# A helical minibinder against a Spirosoma LytR/AlgR regulator

The target was a LytR/AlgR family response regulator transcription factor from Spirosoma, possibly a single domain of the full protein.

Target sequence: MSVAFKSSDDLPNPSLLRIYTKAKGSHWVTTDNLVYLEAIANYTWLRWADSAPTLSPHTLKVFVNQLPLADFVRIHRRYLVNRQFILQIEVGLDGAVAHLKSGLSLPVSRRKLVSLRRQLIGIPLIKKE

The starting design was a helical minibinder of 63 residues.

Starting sequence: QNEELRADVEEQLEEIRAVANSPELYERAVAARDRIINLPDEEFRAAFPRYLFEAQDIYEEAQ

This is the structural model for those sequences.
């Protein structure tokens, strides 16, 4: 019998995040179901697809620096969004709106659209009439 | 900025109403909002972290 070890960045690894809940204490979770992160004062709400939000004492900036740019897009000063959950981005005169697959809509600043173009490849952009 | 946080408190209360599994849990959320929502700005910001941790506990208990 042999034991295989995975120890390099060239292997596919799921993104992991350490969170705290009262029930489980500090523990690791995958980010596959993390829909978006929302700044609230100096704290961050973690918003999950299938469960209630969890609160982090870290600021959103900490997560922007920790989570992979290929997967998470800072669309607004308040929002860092998992691109898997973005259905489309609607562009209007005063800025843009990210429409999530859940039906939720989050604001996107118009200036961010230019700087984010690589991260948004494959996400439909539509015009607001 | 405090007007945005007050609005966030009200939005969180509405989310909790939708998911609360008992009237007592929802009433706890209402009480948490009431303790801070009308405080003057400086006191509101000082009390806001305690409100957030209380909201987290309520969300977790609703699961």
């Amino acid at each position: 019998m042999s034991v295989a070890f995975k120890s390099s960045d060239d292997l596919p690894n799921p993104s992991l995040l350490r969170i705290y809940t009262k029930a489980k204490g500090s523990h690791w979770v995958t980010t596959d179901n993390l829909v978006y992160l929302e700044a609230i004062a100096n704290y961050t709400w973690l918003r999950w697809a299938d469960s209630a939000p969890t609160l982090s004492p870290h600021t959103l900036k900490v997560f922007v620096n920790q989570l992979p740019l290929a997967d998470f897009v800072r669309i607004h000063r308040r929002y860092l969004v998992n691109r898997q959950f973005i259905l489309q981005i609607e562009v209007g005169l005063d800025g843009a709106v990210a429409h999530l697959k859940s039906g939720l809509s989050l604001p996107v600043s118009r200036r961010k659209l230019v700087s984010l173009r690589r991260q948004l490849i494959g996400i439909p952009l539509i015009k607001k009439e | 900025q405090n007007e945005e946080l007050r609005a966030d408190v009200e939005e969180q209360l509405e989310e909790i109403r939708a998911v609360a599994n008992s009237p007592e849990l929802y009433e706890r959320a209402v009480a948490a909002r009431d303790r801070i929502i009308n405080l003057p700005d400086e006191e509101f910001r000082a009390a806001f972290p305690r409100y957030l941790f209380e909201a987290q506990d309520i969300y977790e208990e609703a699961q």

The site lay across the target's β-strands and neighbouring loops. Ile40, Tyr43, Trp45 and Leu55 formed a largely hydrophobic surface, accompanied by the charged Glu38, Arg47 and Arg77 and by a loop carrying Ser51, Ala52 and Pro53. The binder met it with helices 1 and 3.

All structures and binding effects described here were computed, and none was measured. Each mutant was built on the best design so far, called the template, and compared with it.

## Helix 1 opposite the target's Trp45 and Arg47

The first swap, Q12F in binder helix 1, seemed in the prediction to hurt binding badly. Gln12 had rested against the target's Trp45, whereas the mutant could not be placed on the target with confidence. Phenylalanine added bulk and removed a polar amide, but aromatic rings often pair well with tryptophan, so the contacts did not explain the loss. The starting design remained the template.

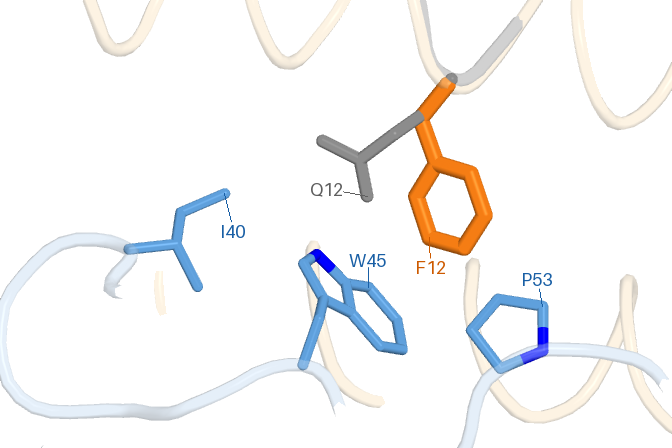
Q12F laid onto the template's pose near the target's Ile40, Trp45 and Pro53, with the old side chain gray, the new one orange and target residues blue. Dashes in these pictures mark polar contacts in a single prediction; the text follows the consensus of the predictions, so the two can differ.

The E15Q mutant, set against the template, was predicted to be a much weaker binder. Glu15, one turn further along helix 1, had formed a salt bridge with the target's Arg47, and no reliable complex emerged without it. Glutamine has nearly the shape of glutamate but no charge, so the charge pairing was probably what mattered. The swap was dropped.

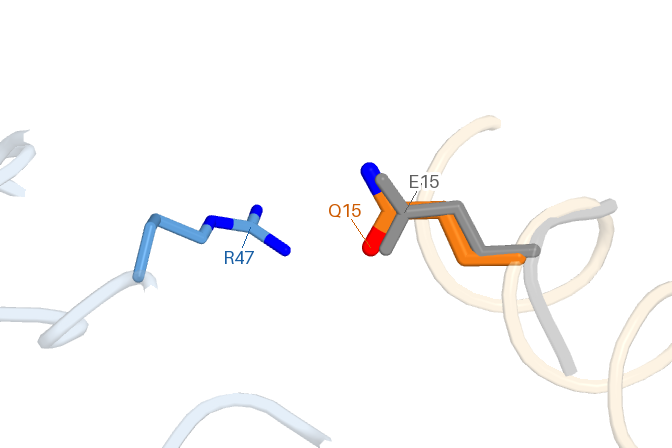
E15Q laid onto the template's pose beside the target's Arg47.

The form carrying Q12Y, E15Q and Q63K was expected to grip the target far less tightly. These swaps altered the binder's contact with target Trp45, its salt bridge to Arg47 and its C-terminal contact with Ser51 and Ala52. The binding mode became uncertain, and none was kept. E15Q alone had done comparable damage, so the result said little about the other two.

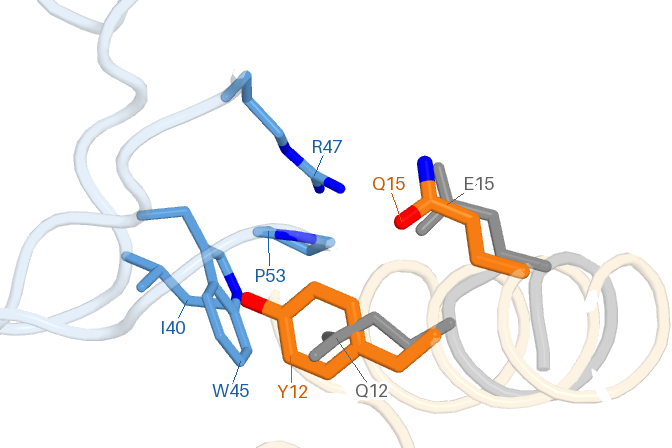
Q12Y and E15Q laid onto the template's pose, with the target's Ile40, Trp45, Arg47 and Pro53.

## The end of helix 3 and the target's charged residues

A55Q, in binder helix 3, pushed predicted binding upward. Ala55 had already touched the target's Trp45, and Gln55 lay against the same residue. With no new partner involved, the likeliest reading was that the longer side chain covered more of the indole ring than a methyl group could. This mutant became the template.

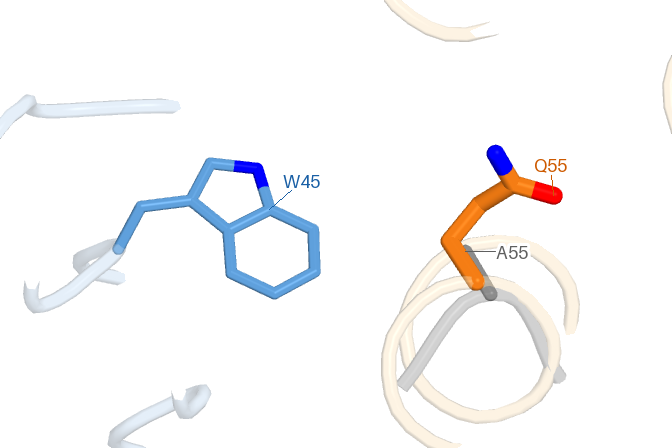
A55Q beside the target's Trp45.

With that template as the baseline, L5Y, Q55S and Y59F together sharply lowered computed affinity. Binder Leu5 had touched the target's Ala41, Gln55 its Trp45, and Tyr59 both Trp45 and Pro53. The mutant had no dependable placement and was discarded. Serine may have given up the reach just gained at position 55, or tyrosine may have crowded position 5, but the effects could not be separated.

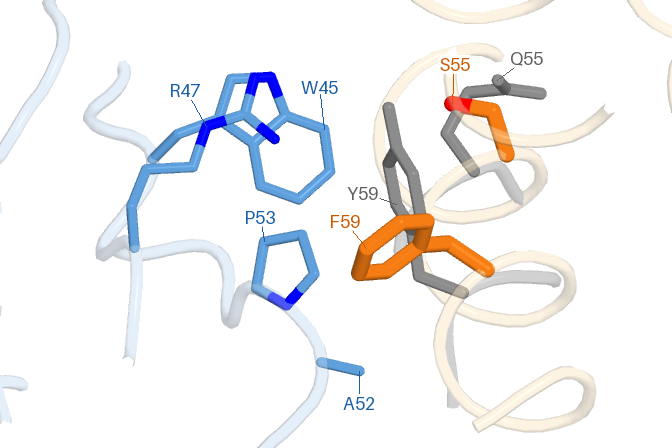
Y59F and Q55S laid onto the template's pose near the target's Trp45, Arg47, Ala52 and Pro53.

The combination of D8R, Y59F and E60L seemed, as modelled, to help binding. In helix 1, Asp8 had made a salt bridge with the target's Arg78 but sat close to the like-charged Glu38. Arg8 paired with Glu38 instead and kept the contact with Ile40, although it now lay near the target's positive Arg47.

In helix 3, Phe59 touched target Trp45 and Pro53 just as the tyrosine had. Leu60 gave up the glutamate's hydrogen bonds to the backbone of target Lys22 and Ala23 and settled against Ala52. Turning a repulsion into an attraction was a plausible source of the gain, as was the new nonpolar contact, but this mutant could not distinguish them. All three swaps entered the template.

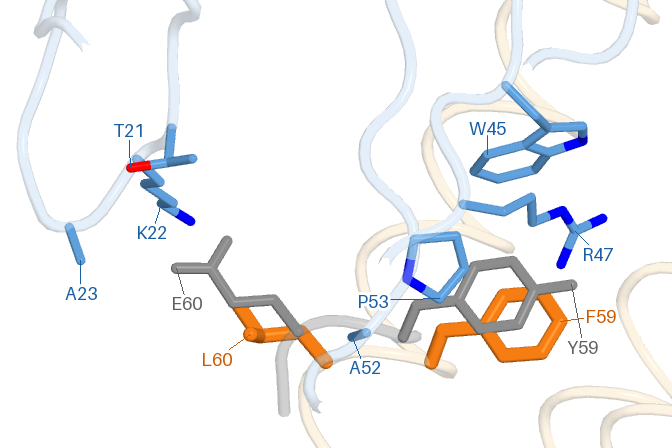
Y59F and E60L with the target's Lys22, Ala23, Trp45, Ala52 and Pro53.

## The hydrophobic centre and its rim

The mutant with E15Y, P49M and L52Y was computed to be a far weaker binder than the template. Binder Glu15 had paired with the target's Arg47, Pro49 had leaned on Tyr43, and Leu52 had nestled among Ile40, Tyr43, Trp45 and Leu55. No convincing arrangement was found after the swaps, and they were left behind. Losing the salt bridge could have been enough, though a tyrosine in the enclosed position 52 was also suspect.

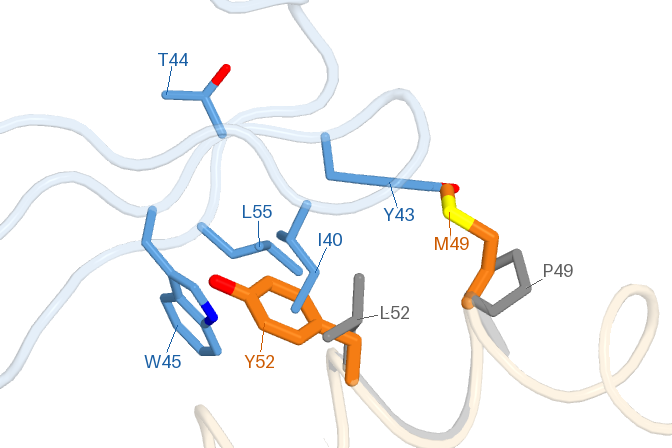
L52Y and P49M laid onto the template's pose among the target's Ile40, Tyr43, Trp45 and Leu55.

The F59Y form was predicted to grip the target about as tightly as the template, which kept its phenylalanine. Either binder ring lay against the target's Trp45 and Pro53, so the hydroxyl appeared to matter little. This reversal also suggested that the earlier three-swap gain had come from D8R, E60L or both.

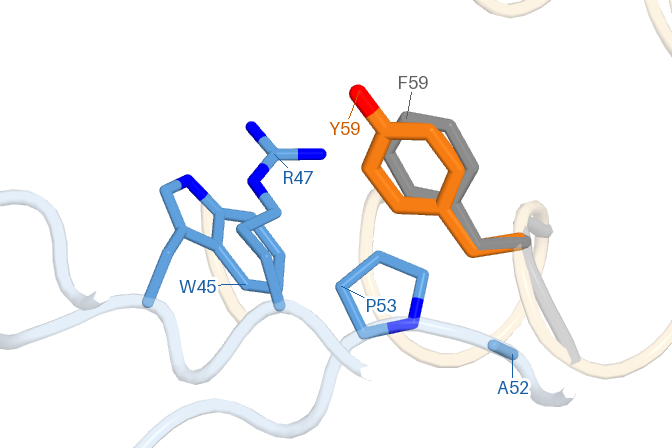
F59Y with the target's Trp45, Arg47, Ala52 and Pro53.

Together, Q12V, L52V and L60W drove predicted binding steeply downward. In this template, binder Gln12 hydrogen-bonded to the target's Trp45, Leu52 filled the hydrophobic centre, and Leu60 touched target Ala52. The mutant's position was unresolved, and the template stood. Valine cannot make that side-chain hydrogen bond, is shorter than leucine and suits helices less well, while tryptophan needs much more room. Any of these could have contributed.

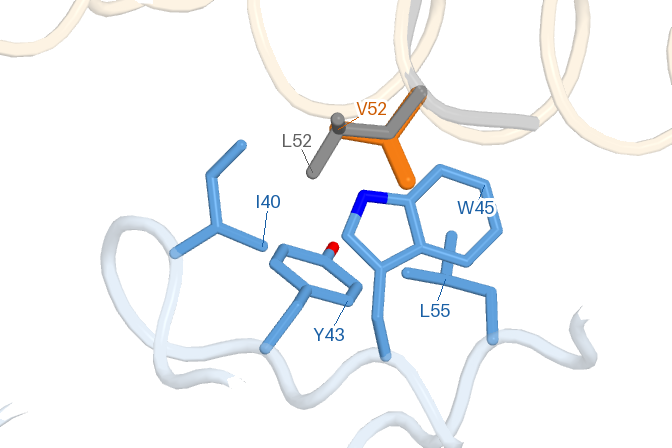
L52V laid onto the template's pose among the target's Ile40, Tyr43, Trp45 and Leu55.

Q12Y alone kept computed affinity near the template's level and was not adopted. Binder Tyr12 preserved the glutamine's hydrogen bond to the target's Trp45 and also lay against its ring, with no evident benefit. An aromatic side chain could therefore fit here. The contrast with Q12F might reflect a need for a hydrogen-bonding group, although that swap had been made on a different template.

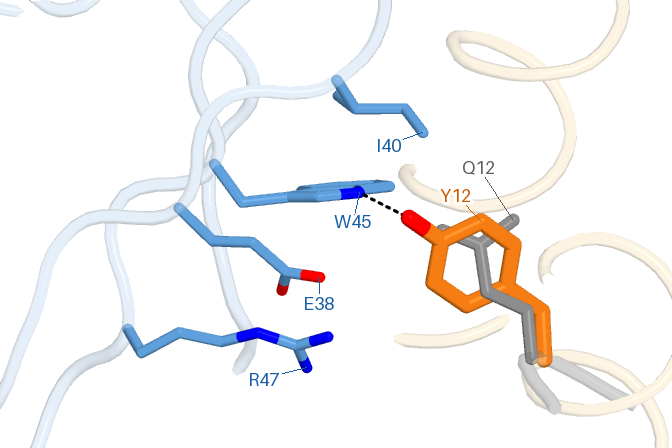
Q12Y with the target's Glu38, Ile40, Trp45 and Arg47.

R8E appeared from the calculation to hurt binding severely. Binder Arg8 had formed a salt bridge with the target's Glu38 while lying on Ile40, and the glutamate mutant had no trustworthy binding mode. The reversal presumably restored repulsion with Glu38, which the target's nearby Arg47 did not offset. The earlier templates had docked with aspartate here, so an acid seemed unfavorable without being impossible. Arg8 stayed.

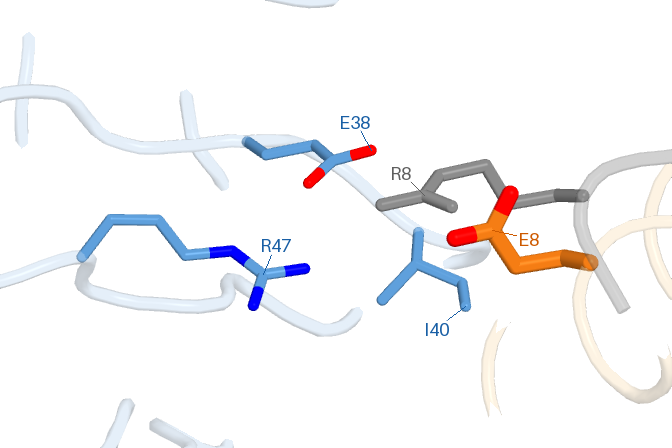
R8E near the target's Glu38, Ile40 and Arg47.

The F59L mutant was predicted to be a weaker binder than the template. Leu59 still reached the target's Pro53 but no longer touched Trp45. Two hydrogen bonds elsewhere also disappeared, from binder Gln12 to target Trp45 and from binder Gln63 to the backbone of target Ala52. A flat ring, whether phenylalanine or tyrosine, apparently spanned Trp45 and Pro53 and helped seat the neighbouring contacts. Phe59 was retained.

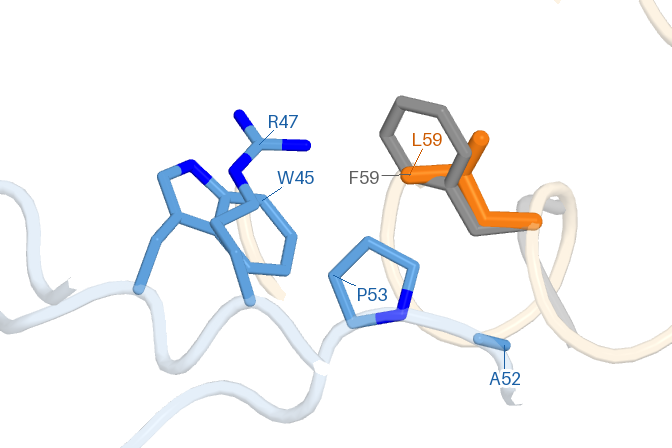
F59L with the target's Trp45, Arg47, Ala52 and Pro53.

The form with R8L, Q12N and R45K was modelled as holding the target much more loosely. Binder Arg8 had paired with target Glu38 and Gln12 had bonded to target Trp45, while the binder's Arg45 only grazed Ala41. The mutant could not be docked convincingly and was set aside. Leucine removed a charge and asparagine shortened a hydrogen-bonding arm, both likelier causes than the conservative lysine, though none was tested alone.

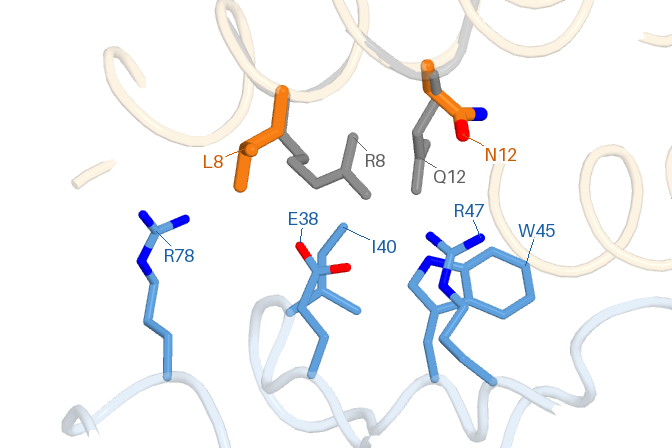
R8L and Q12N laid onto the template's pose near the target's Glu38, Ile40, Trp45, Arg47 and Arg78.

## Helix 3 across the target's Tyr43 and Leu55

F53L, Q56R and F59Q jointly pushed expected binding far downward. Binder Phe53 had covered the target's Tyr43 and Leu55, and Phe59 its Trp45 and Pro53. Gln56 had lain against target Trp45, Thr54 and Leu55, hydrogen-bonding to the backbone of Leu55. With two rings gone and a long, charged arginine replacing that amide, no well-defined complex was obtained. The blame could not be apportioned, and the template was unchanged.

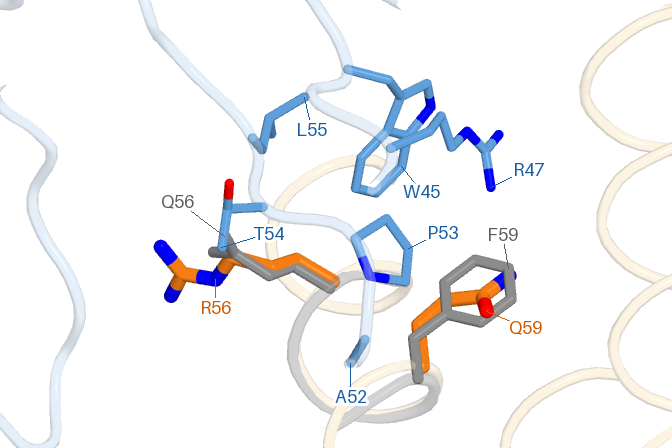
Q56R and F59Q laid onto the template's pose near the target's Trp45, Pro53, Thr54 and Leu55.

Relative to the template, R45N, F48L and P49D greatly lowered predicted affinity. Binder Arg45 had been marginal, but Phe48 had rested on the target's Ile40 and Ala41, and Pro49 on Tyr43. The mutant's orientation was uncertain, and it was not carried forward. A smaller side chain at 48 and a charge at 49 may together have weakened this nonpolar end of the interface.

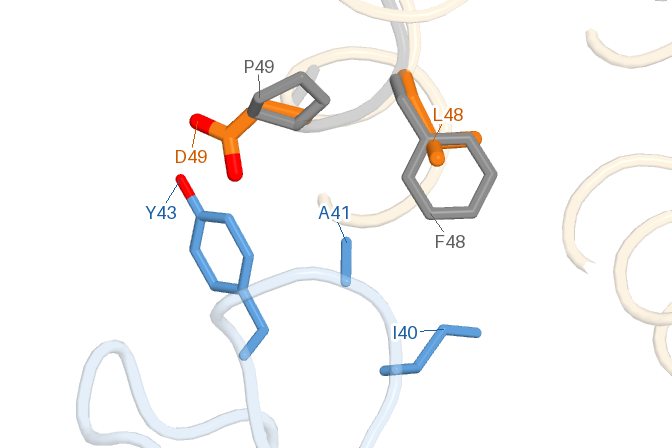
P49D and F48L laid onto the template's pose beside the target's Ile40, Ala41 and Tyr43.

L52F seemed, by computation, to hurt binding heavily. Binder Leu52 had fitted among the target's Ile40, Tyr43, Trp45 and Leu55, whereas phenylalanine yielded no credible complex. Both are hydrophobic, so shape was the probable issue. The poor mutants containing tyrosine or valine here agreed with a close fit for leucine, though each had carried other swaps. Leucine was kept.

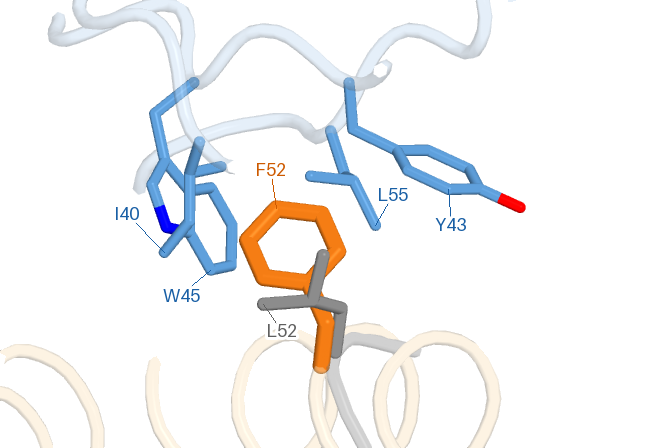
L52F laid onto the template's pose among the target's Ile40, Tyr43, Trp45 and Leu55.

## The whole interface

The best design carried D8R, A55Q, Y59F and E60L. It was predicted to bind far better than the starting design, with a confidently modelled interface.

Final sequence: QNEELRARVEEQLEEIRAVANSPELYERAVAARDRIINLPDEEFRAAFPRYLFEQQDIFLEAQ

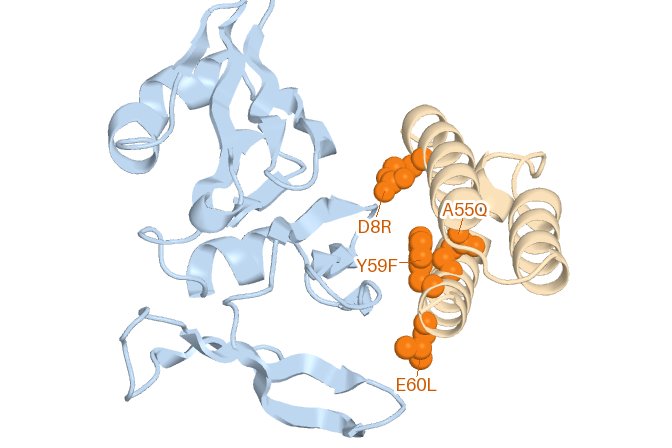
The final complex, with the target pale blue, the binder pale orange and the side chains that differ from the start shown as orange spheres.

The predictions favored a binder that covered the target's hydrophobic strands closely, above all around Trp45. On binder helix 3, that meant leucine at 52, glutamine over alanine at 55, and either phenylalanine or tyrosine at 59. Binder Phe48, Pro49, Phe53, Gln56 and Leu60 completed this face, although their individual contributions were never isolated.

On helix 1, the predictions favored complementary charges, with arginine at 8 facing the target's Glu38 and glutamate at 15 facing its Arg47. Binder Glu4 also paired with target Arg77 but went untested. Position 12 accepted glutamine or tyrosine, each able to hydrogen-bond to target Trp45. The changes to avoid were reversing the charge at binder position 8, neutralizing 15, putting phenylalanine at 12 or 52, and removing the ring at 59.